A phenylalanine, followed directly by an aspartate and a second phenylalanine, stood out in a helical stretch of the target, ribosome-binding factor A from the Patescibacteria group. Beyond it the chain ran through a short loop into a largely hydrophobic strand. The binder was a nanobody of 122 residues. All structures and binding outcomes described here came from computational prediction, and none was measured.

Target sequence: MTELRVKRFNELIKIELGKIIFDFLDVKPGVLVTVTRVITAPDLFSAAIFISVYPDSKANETFNKLNRLVYQIQQLLNKKLKVRPVPKIIFKRDINPEEAARVEELLKNINE

Starting nanobody: QVQLQESGGGLVQAGGSLRLSCAASGNFFRIGRMGWYRQAPGKEREFVAGINRFGNPNYADSVKGRFTISRDNAKNTVYLQMNSLKPEDTAVYYCAVEAMPLDNPGSFFYYWGQGTQVTVSS

A model of the two together, with the target as the first chain:
Amino acid sequence: MTELRVKRFNELIKIELGKIIFDFLDVKPGVLVTVTRVITAPDLFSAAIFISVYPDSKANETFNKLNRLVYQIQQLLNKKLKVRPVPKIIFKRDINPEEAARVEELLKNINE
Amino acid sequence: QVQLQESGGGLVQAGGSLRLSCAASGNFFRIGRMGWYRQAPGKEREFVAGINRFGNPNYADSVKGRFTISRDNAKNTVYLQMNSLKPEDTAVYYCAVEAMPLDNPGSFFYYWGQGTQVTVSS
């Protein structure tokens, strides 16, 4: 898969997951949740979904809620992308670029 | 970015009614939840009512049955109909809107209005 095609696919997943989280997750007012990056394994079986939460004081609660709902979120994503390969999603906190790079490396090794 | 225009506040006697409006404009991919919060002097800002983009409302217990939230998705506008107003409803009312900005789709932020004063006299 070309780099451009992978980037387009990651962006599509980011947008659709953003919509699902936006509509499905009951986040309290003043809490911002962002899908900041999507890193798809080369075989397209899994994707790391990096989440940023503001303010930090709400991050743990929000992340725990996302993890409790991951199966439901996955099913909604699958419905949205039913005519496309849909990787299994794994939520990660986006706290720094070094950590994101480490997760990307691990996903590559697991799914190669 | 996203700008909010609030209107409809003012002074009203107890038992009276007011209707607040808040219109969202700017560069957004999608408007999500919209809602109203209020802050009385010396108190923290508190949730009043919210409505998701499918029209499903949620209310604070203190306003259930008296306040009705609604939205017009074509105008990106949220409304708060406030009936049977009480002096304890006196506060600055803030509109809050969740939006995905065009320049960062998939990300979403809350935007706040400047606030409108609602004063309920006994």

Residues were numbered sequentially along each chain, without an antibody numbering scheme. Each step made one or more swaps in the incumbent, the best design up to that point, and was compared with it. The starting nanobody had no reliably modelled position on the target.

Step 1 paired R30P in CDR1 with Y110F in CDR3, and the variant was predicted to bind more weakly. The swaps removed a positive charge and a hydroxyl. Neither design settled into a credible pose, so there were no contacts to explain the loss, and the starting nanobody stayed.

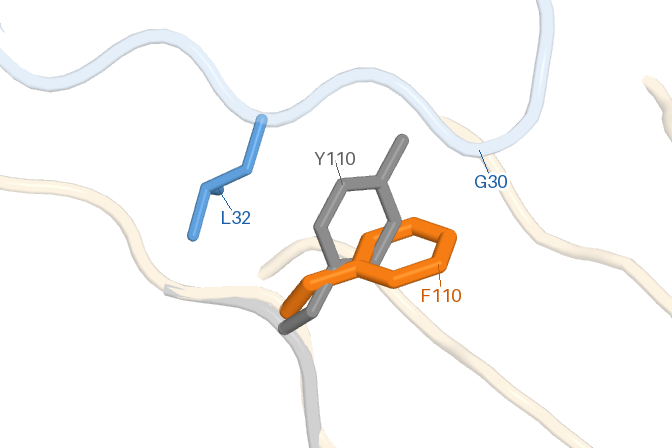
Y110F near target G30 and L32, with the old side chain gray, the new one orange and target residues blue, as in all close-ups. Each close-up shows one of several predicted models, with close polar atoms joined by dashes; a bond that most other predictions lack is treated as absent in the text.

G106E, the CDR3 swap of step 2, underperformed in silico. It replaced a flexible glycine with an acidic side chain, but the placement of the binder was uncertain both before and after, leaving the cause unknown. It was dropped.

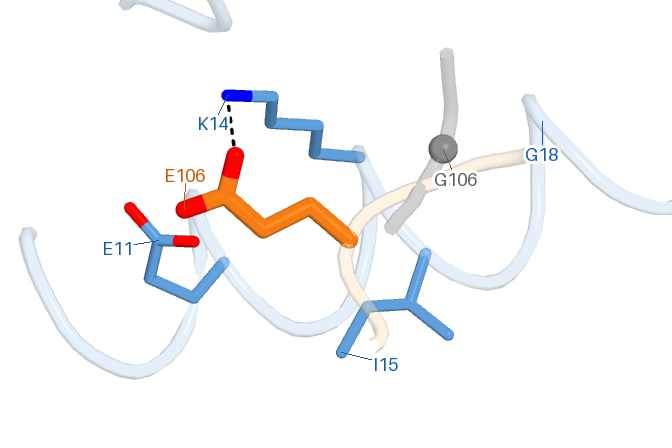
G106E with target E11, K14, I15 and G18.

Step 3 brought E98L and F109Y into CDR3, and the calculation favored the pair. A well-defined pose appeared, with L98 against target F22 and Y109 against target L32 and I110. Leucine plausibly suited an aromatic neighbor better than a charged glutamate did, although the swaps were not tested separately. This design became the incumbent.

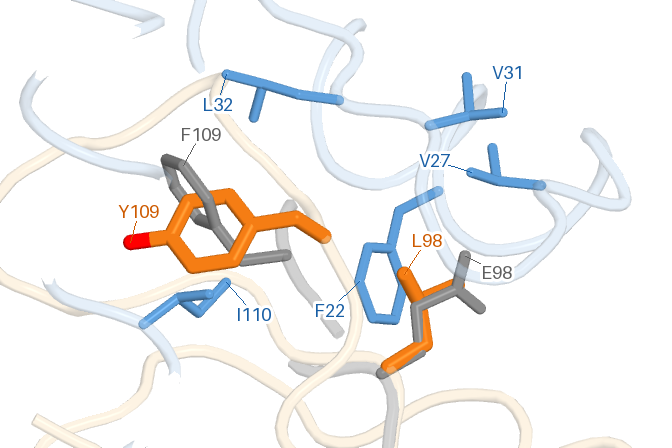
F109Y and E98L with target F22, V27, V31, L32 and I110.

In step 4, F54L in CDR2 joined G106D and Y110F, giving what was expected to be a much weaker binder. In the incumbent, F54 lay against target D23, the backbone of G106 hydrogen-bonded to that of target V35, and Y110 rested on target K28 and P29. The variant had no dependable pose. With all these sites altered at once, no single swap could be blamed, and none was kept.

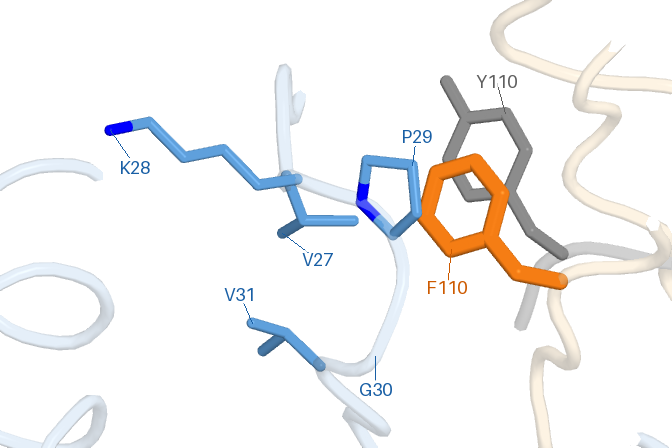
Y110F beside the target loop from V27 to V31.

The step 5 combination, G32R in CDR1 and Y110T, was strongly disfavored by the calculation. G32 had only grazed target F22, while Y110 had covered target K28 and P29. A long, charged arginine may have been hard to fit where glycine sat, and threonine offered far less surface than tyrosine. The pose became too uncertain to check either idea, and the incumbent remained.

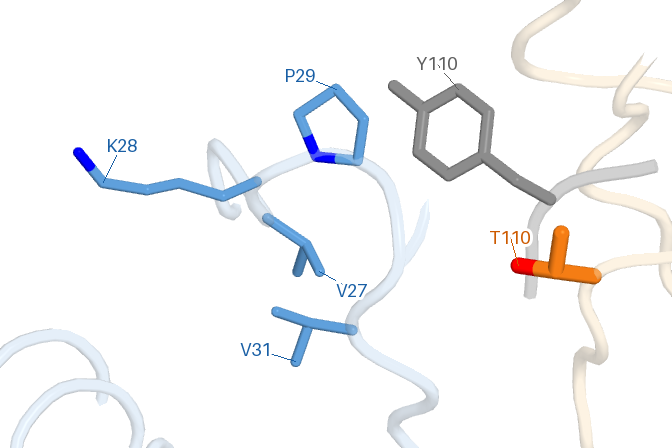
Y110T with target V27, K28, P29 and V31.

Step 6 made the single swap Y109E, which was predicted to boost binding. The tyrosine had touched target L32 and I110, whereas the glutamate touched only L32 and formed no salt bridge. The contacts did not explain the gain, but an aromatic ring was evidently unnecessary here. E109 was carried forward.

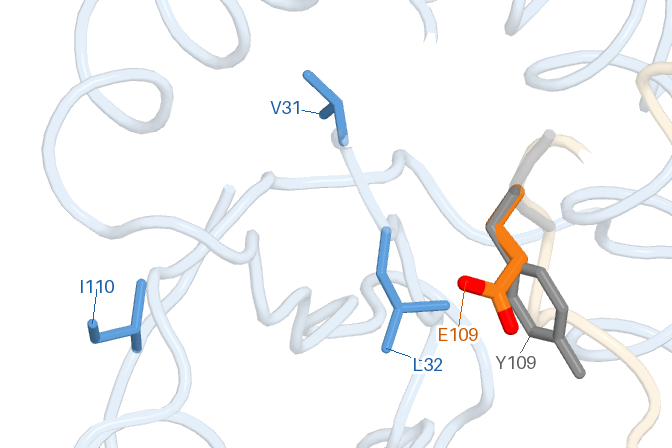
Y109E with target V31, L32 and I110.

With G106F in step 7, the nanobody was predicted to bind more tightly. Glycine had contributed only its backbone hydrogen bond to target V35. Phenylalanine kept that bond and laid its ring against target K14, I15, G18 and V35. Nearby, binder F108 traded target V27 for G18 and V35, and binder M100 left target G18 and K19. The ring probably filled a nonpolar patch between helix and strand that glycine had left open, and the swap entered the incumbent.

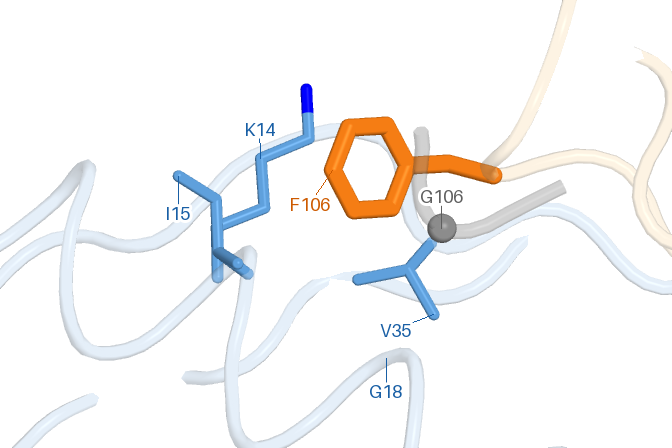
G106F with target K14, I15, G18 and V35.

Step 8 tried L98S with S107L in CDR3, a variant that underperformed badly in silico. L98 had spanned target F22 and V27, but serine reached only F22. At 107, the hydrogen bond and packing with target T34 gave way to a leucine contact with target L32, which binder E109 no longer touched. A new salt bridge from binder R33 to target D26 did not make up the difference. Lost nonpolar cover at 98 or excess bulk at 107 could have been responsible, and both swaps were discarded.

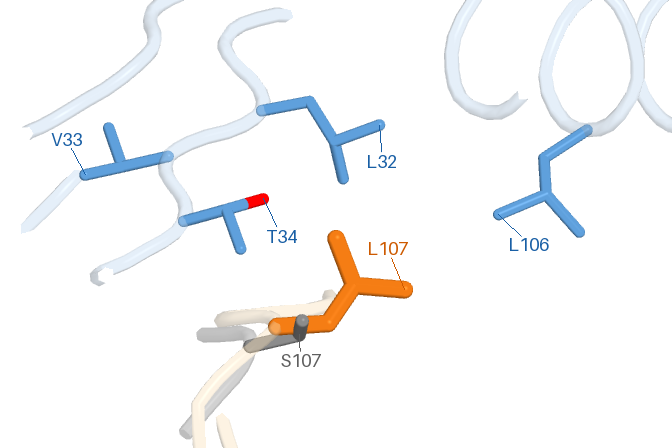
S107L with target L32, V33, T34 and L106.

S107A, made alone in step 9, left predicted binding about unchanged. Alanine could not form the serine's hydrogen bond to target T34, yet it still sat against that residue. The hydroxyl therefore seemed to be worth little, perhaps because water could satisfy the threonine equally well. The incumbent kept its serine.

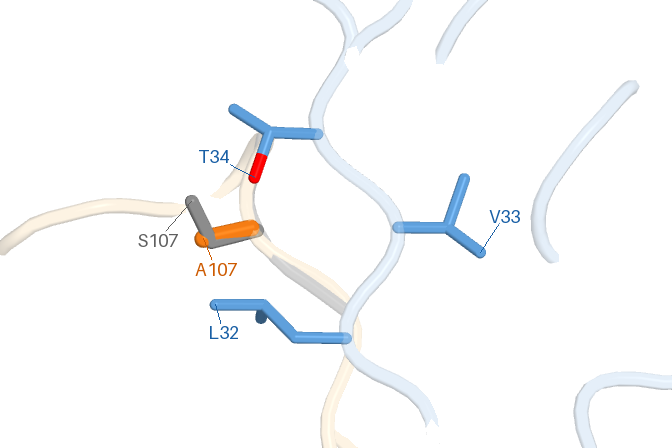
S107A with target L32, V33 and T34.

Step 10 combined G32F, L98K and F108I, and was predicted to diminish binding sharply. G32 had brushed target F22, and L98 had contacted target F22 and V27. F108 had nestled among target G18, I21, F22, V33 and V35, with a backbone hydrogen bond to V33. No trustworthy pose survived. Added bulk, a charge beside nonpolar residues and the loss of a ring were all plausible causes, and the set was rejected.

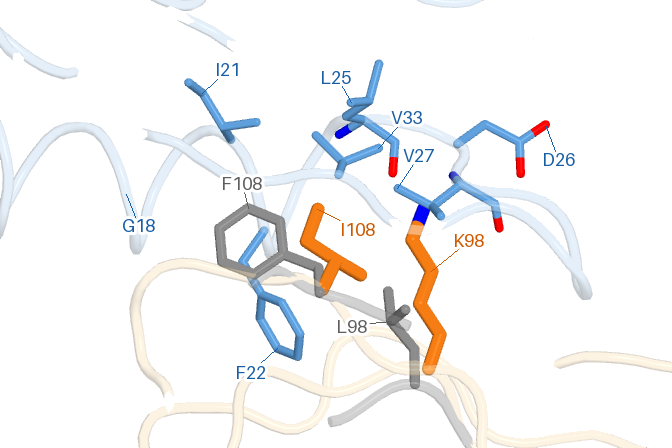
F108I and L98K with target G18, I21, F22, V27 and V33.

The CDR3 swap M100H made up step 11, and the calculation disfavored it by a wide margin. Histidine touched target F22 just as methionine had. The losses lay elsewhere, as binder F29 left target K19, L98 left target V27, and F108 left target G18. In this version of the loop, the stiffer, more polar side chain may have unsettled its neighbors. Methionine stayed in the incumbent.

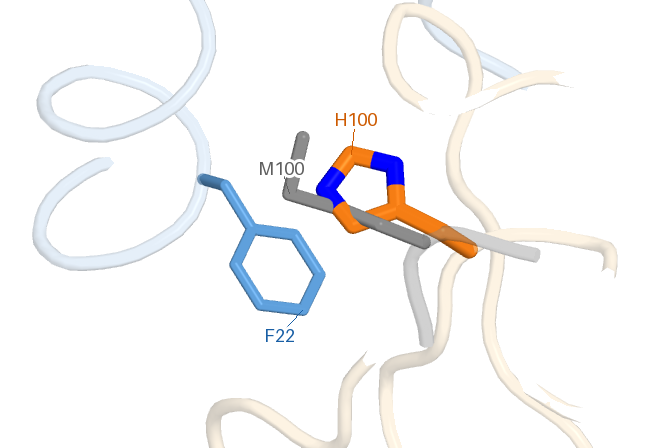
M100H with target F22.

Step 12 introduced F29Y in CDR1, which performed on a par with the incumbent in silico. Either ring leaned on target K19, and the added hydroxyl found no partner on the target. Binder F108 shifted from target G18 and V35 toward V27 without any clear net effect. The swap was not adopted.

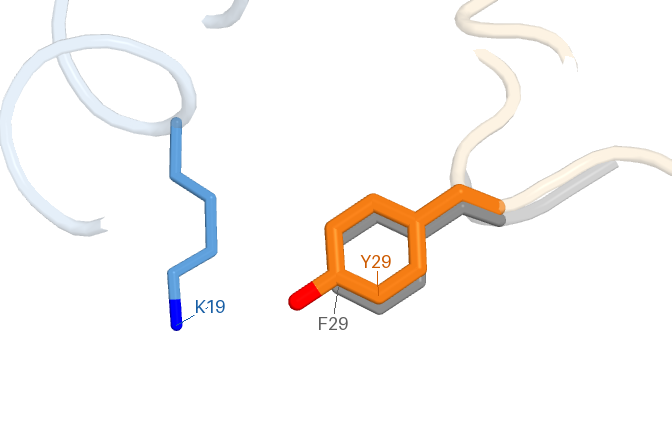
F29Y with target K19.

After F108L in step 13, the design was predicted to bind far more weakly. Leucine preserved the backbone hydrogen bond to target V33, still met target I21 and F22, and picked up V27, but it no longer packed against G18, V33 or V35. Binder L98 also lost target V27, and M100 replaced F29 at target K19. Being hydrophobic was apparently not enough, as the site seemed to need the reach of a broad, flat ring. F108 was retained.

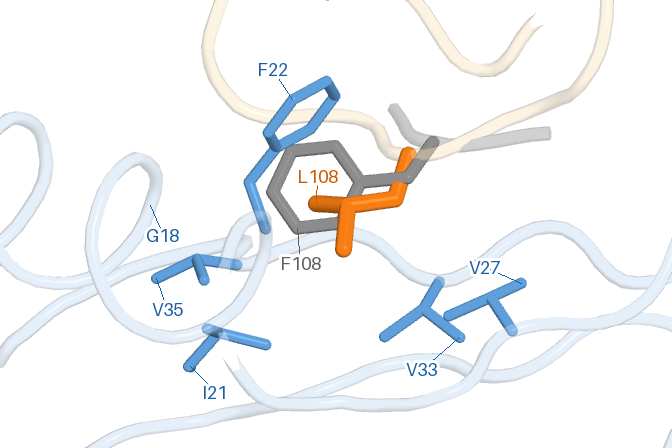
F108L with target G18, I21, F22, V27, V33 and V35.

Step 14 grouped F29G, L98F and E109P, and the result was expected to be a weaker binder. Glycine gave up the contact with target K19. F98 met target F22 and V27 as leucine had, P109 stayed on target L32, and binder R33 gained a salt bridge to target D26. The missing ring at 29, crowding at 98 or proline's constraint on the backbone might each have cost something. The incumbent held.

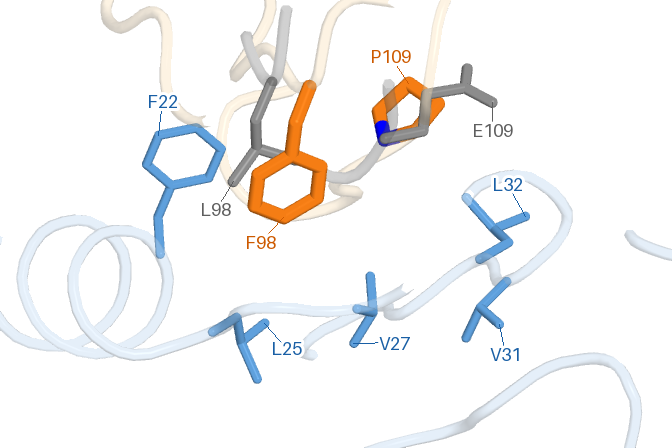
L98F and E109P with target F22, L25, V27, V31 and L32.

In step 15, M100H returned together with P101H and D103S, and this CDR3 variant outperformed the incumbent in silico. H100 remained on target F22. Neither P101 nor D103 had made a lasting contact, but H101 now reached target L32, and S103 lightly touched target E105 and K108. Binder F29 and R30 came off target K19, R33 paired with target D26, and F108 moved from target G18 to V27.

Since M100H alone had been strongly disfavored, one or both of its companions must have changed the balance. Removing the proline may have let the loop rearrange, or removing the aspartate may have eased repulsion near target E105. All three swaps were carried forward.

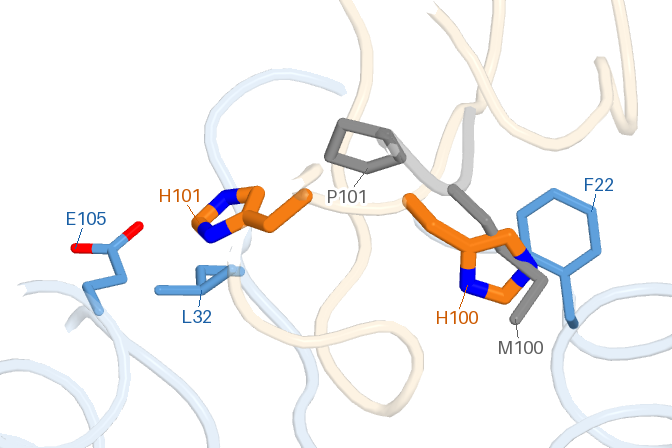
M100H and P101H with target F22, L32 and E105.

R30Y and Y110W, the swaps of step 16, were predicted to diminish binding greatly. R30 had lain against target F22 and formed a salt bridge with target D23, while Y110 had fitted along target V27, K28 and P29. The variant could not be placed with confidence. Tyrosine could not supply the charge, and tryptophan may have been too large for the target loop, but their effects could not be separated. Neither was kept.

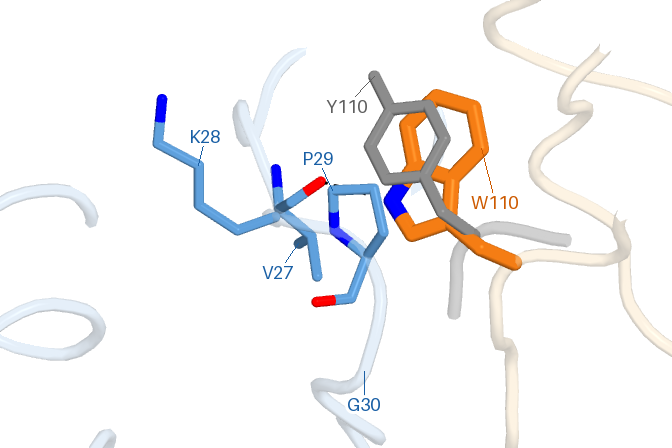
Y110W with target V27, K28, P29 and G30.

Step 17 applied F29Y, R30P and S107A together, and the calculation favored the result. Position 29 had no stable target contact before or after. P30 only skimmed target F22 and lacked the arginine's salt bridge to target D23. A107 stayed against target T34 without the hydrogen bond, and binder R33 lost its salt bridge to target D26.

These contacts did not account for the gain. F29Y and S107A had each been neutral on an earlier incumbent, and proline might have helped by stiffening CDR1, but R30P was never tested alone. The variant took over as incumbent.

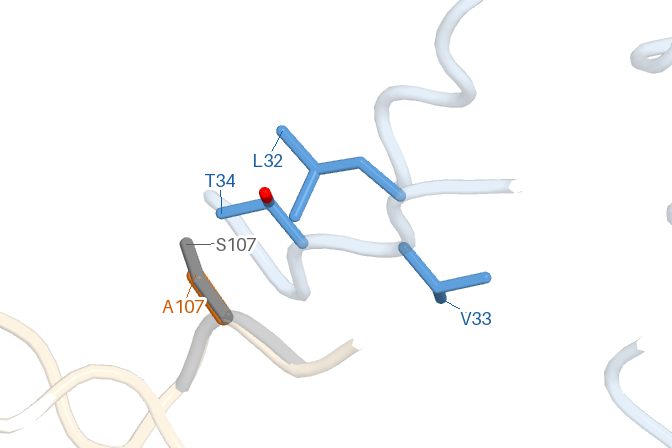
S107A with target L32, V33 and T34.

Step 18 changed CDR2 with R53K and F54L, and was predicted to bind about as tightly as before. Lysine maintained the arginine's salt bridge to target D23, while leucine lost the phenylalanine's contacts with target D23 and F24. This suggested that either basic residue could serve at 53 and that the ring at 54 added little. The incumbent was unchanged.

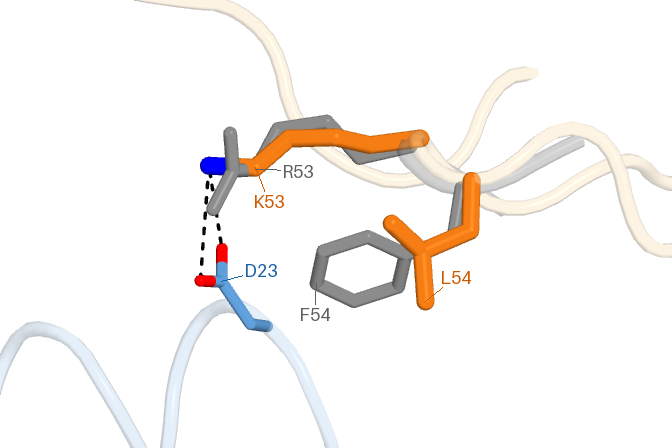
R53K and F54L with target D23.

Y110D, in step 19, underperformed by a large margin in silico. Tyrosine had stretched across target V27, K28 and P29, but aspartate reached only P29 and made no salt bridge with K28. A new hydrogen bond from binder R33 to the backbone of target V27 did not compensate. A short, charged side chain was probably a poor substitute for a ring lying along the loop, and Y110 stayed.

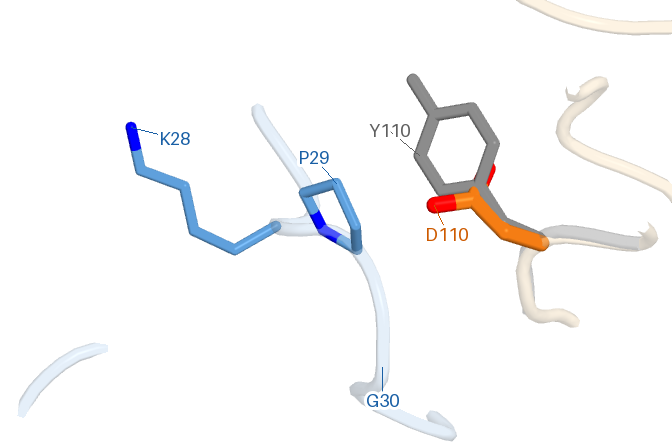
Y110D with target K28, P29 and G30.

The best design overall was that of step 17. It had a confidently modelled interface and was predicted to bind far more tightly than the starting nanobody, from which it differed by F29Y, R30P, E98L, M100H, P101H, D103S, G106F, S107A and F109E.

Final nanobody: QVQLQESGGGLVQAGGSLRLSCAASGNFYPIGRMGWYRQAPGKEREFVAGINRFGNPNYADSVKGRFTISRDNAKNTVYLQMNSLKPEDTAVYYCAVLAHHLSNPFAFEYYWGQGTQVTVSS

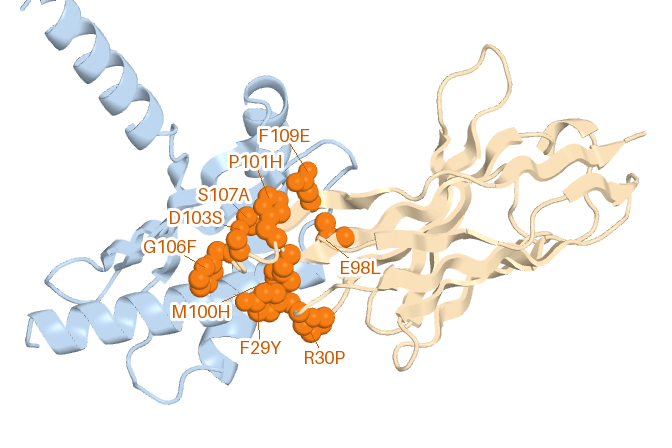
The final complex, with the target pale blue, the binder pale orange and side chains that differ from the start as orange spheres.

For this target, the predictions favored a CDR3 that hydrogen-bonded to the strand backbone at V33 and V35 while covering the nonpolar surface beside it. They preferred phenylalanine at binder 106, against target K14, I15 and V35, and at 108, against target I21, F22, V27 and V33. Tyrosine at 110 lay along the target loop, where framework Y37 and W112 also met target P29, and no variant that replaced it was favored. Leucine at 98 suited target F22 and V27, though alternatives were only tried in combination.

The calculation was more tolerant around this core. Serine or alanine served at 107, glutamate was preferred to tyrosine at 109, and either arginine or lysine at 53 paired with target D23. Histidine at 100 was favored only in the company of H101 and S103. The clearest things to avoid, by these predictions, were shrinking the ring at 108 to leucine, putting aspartate at 110 and introducing H100 alone. Variants with a charged or small polar residue at 98, an acid at 106 or bulk at 32 were also disfavored, though the individual causes were less certain.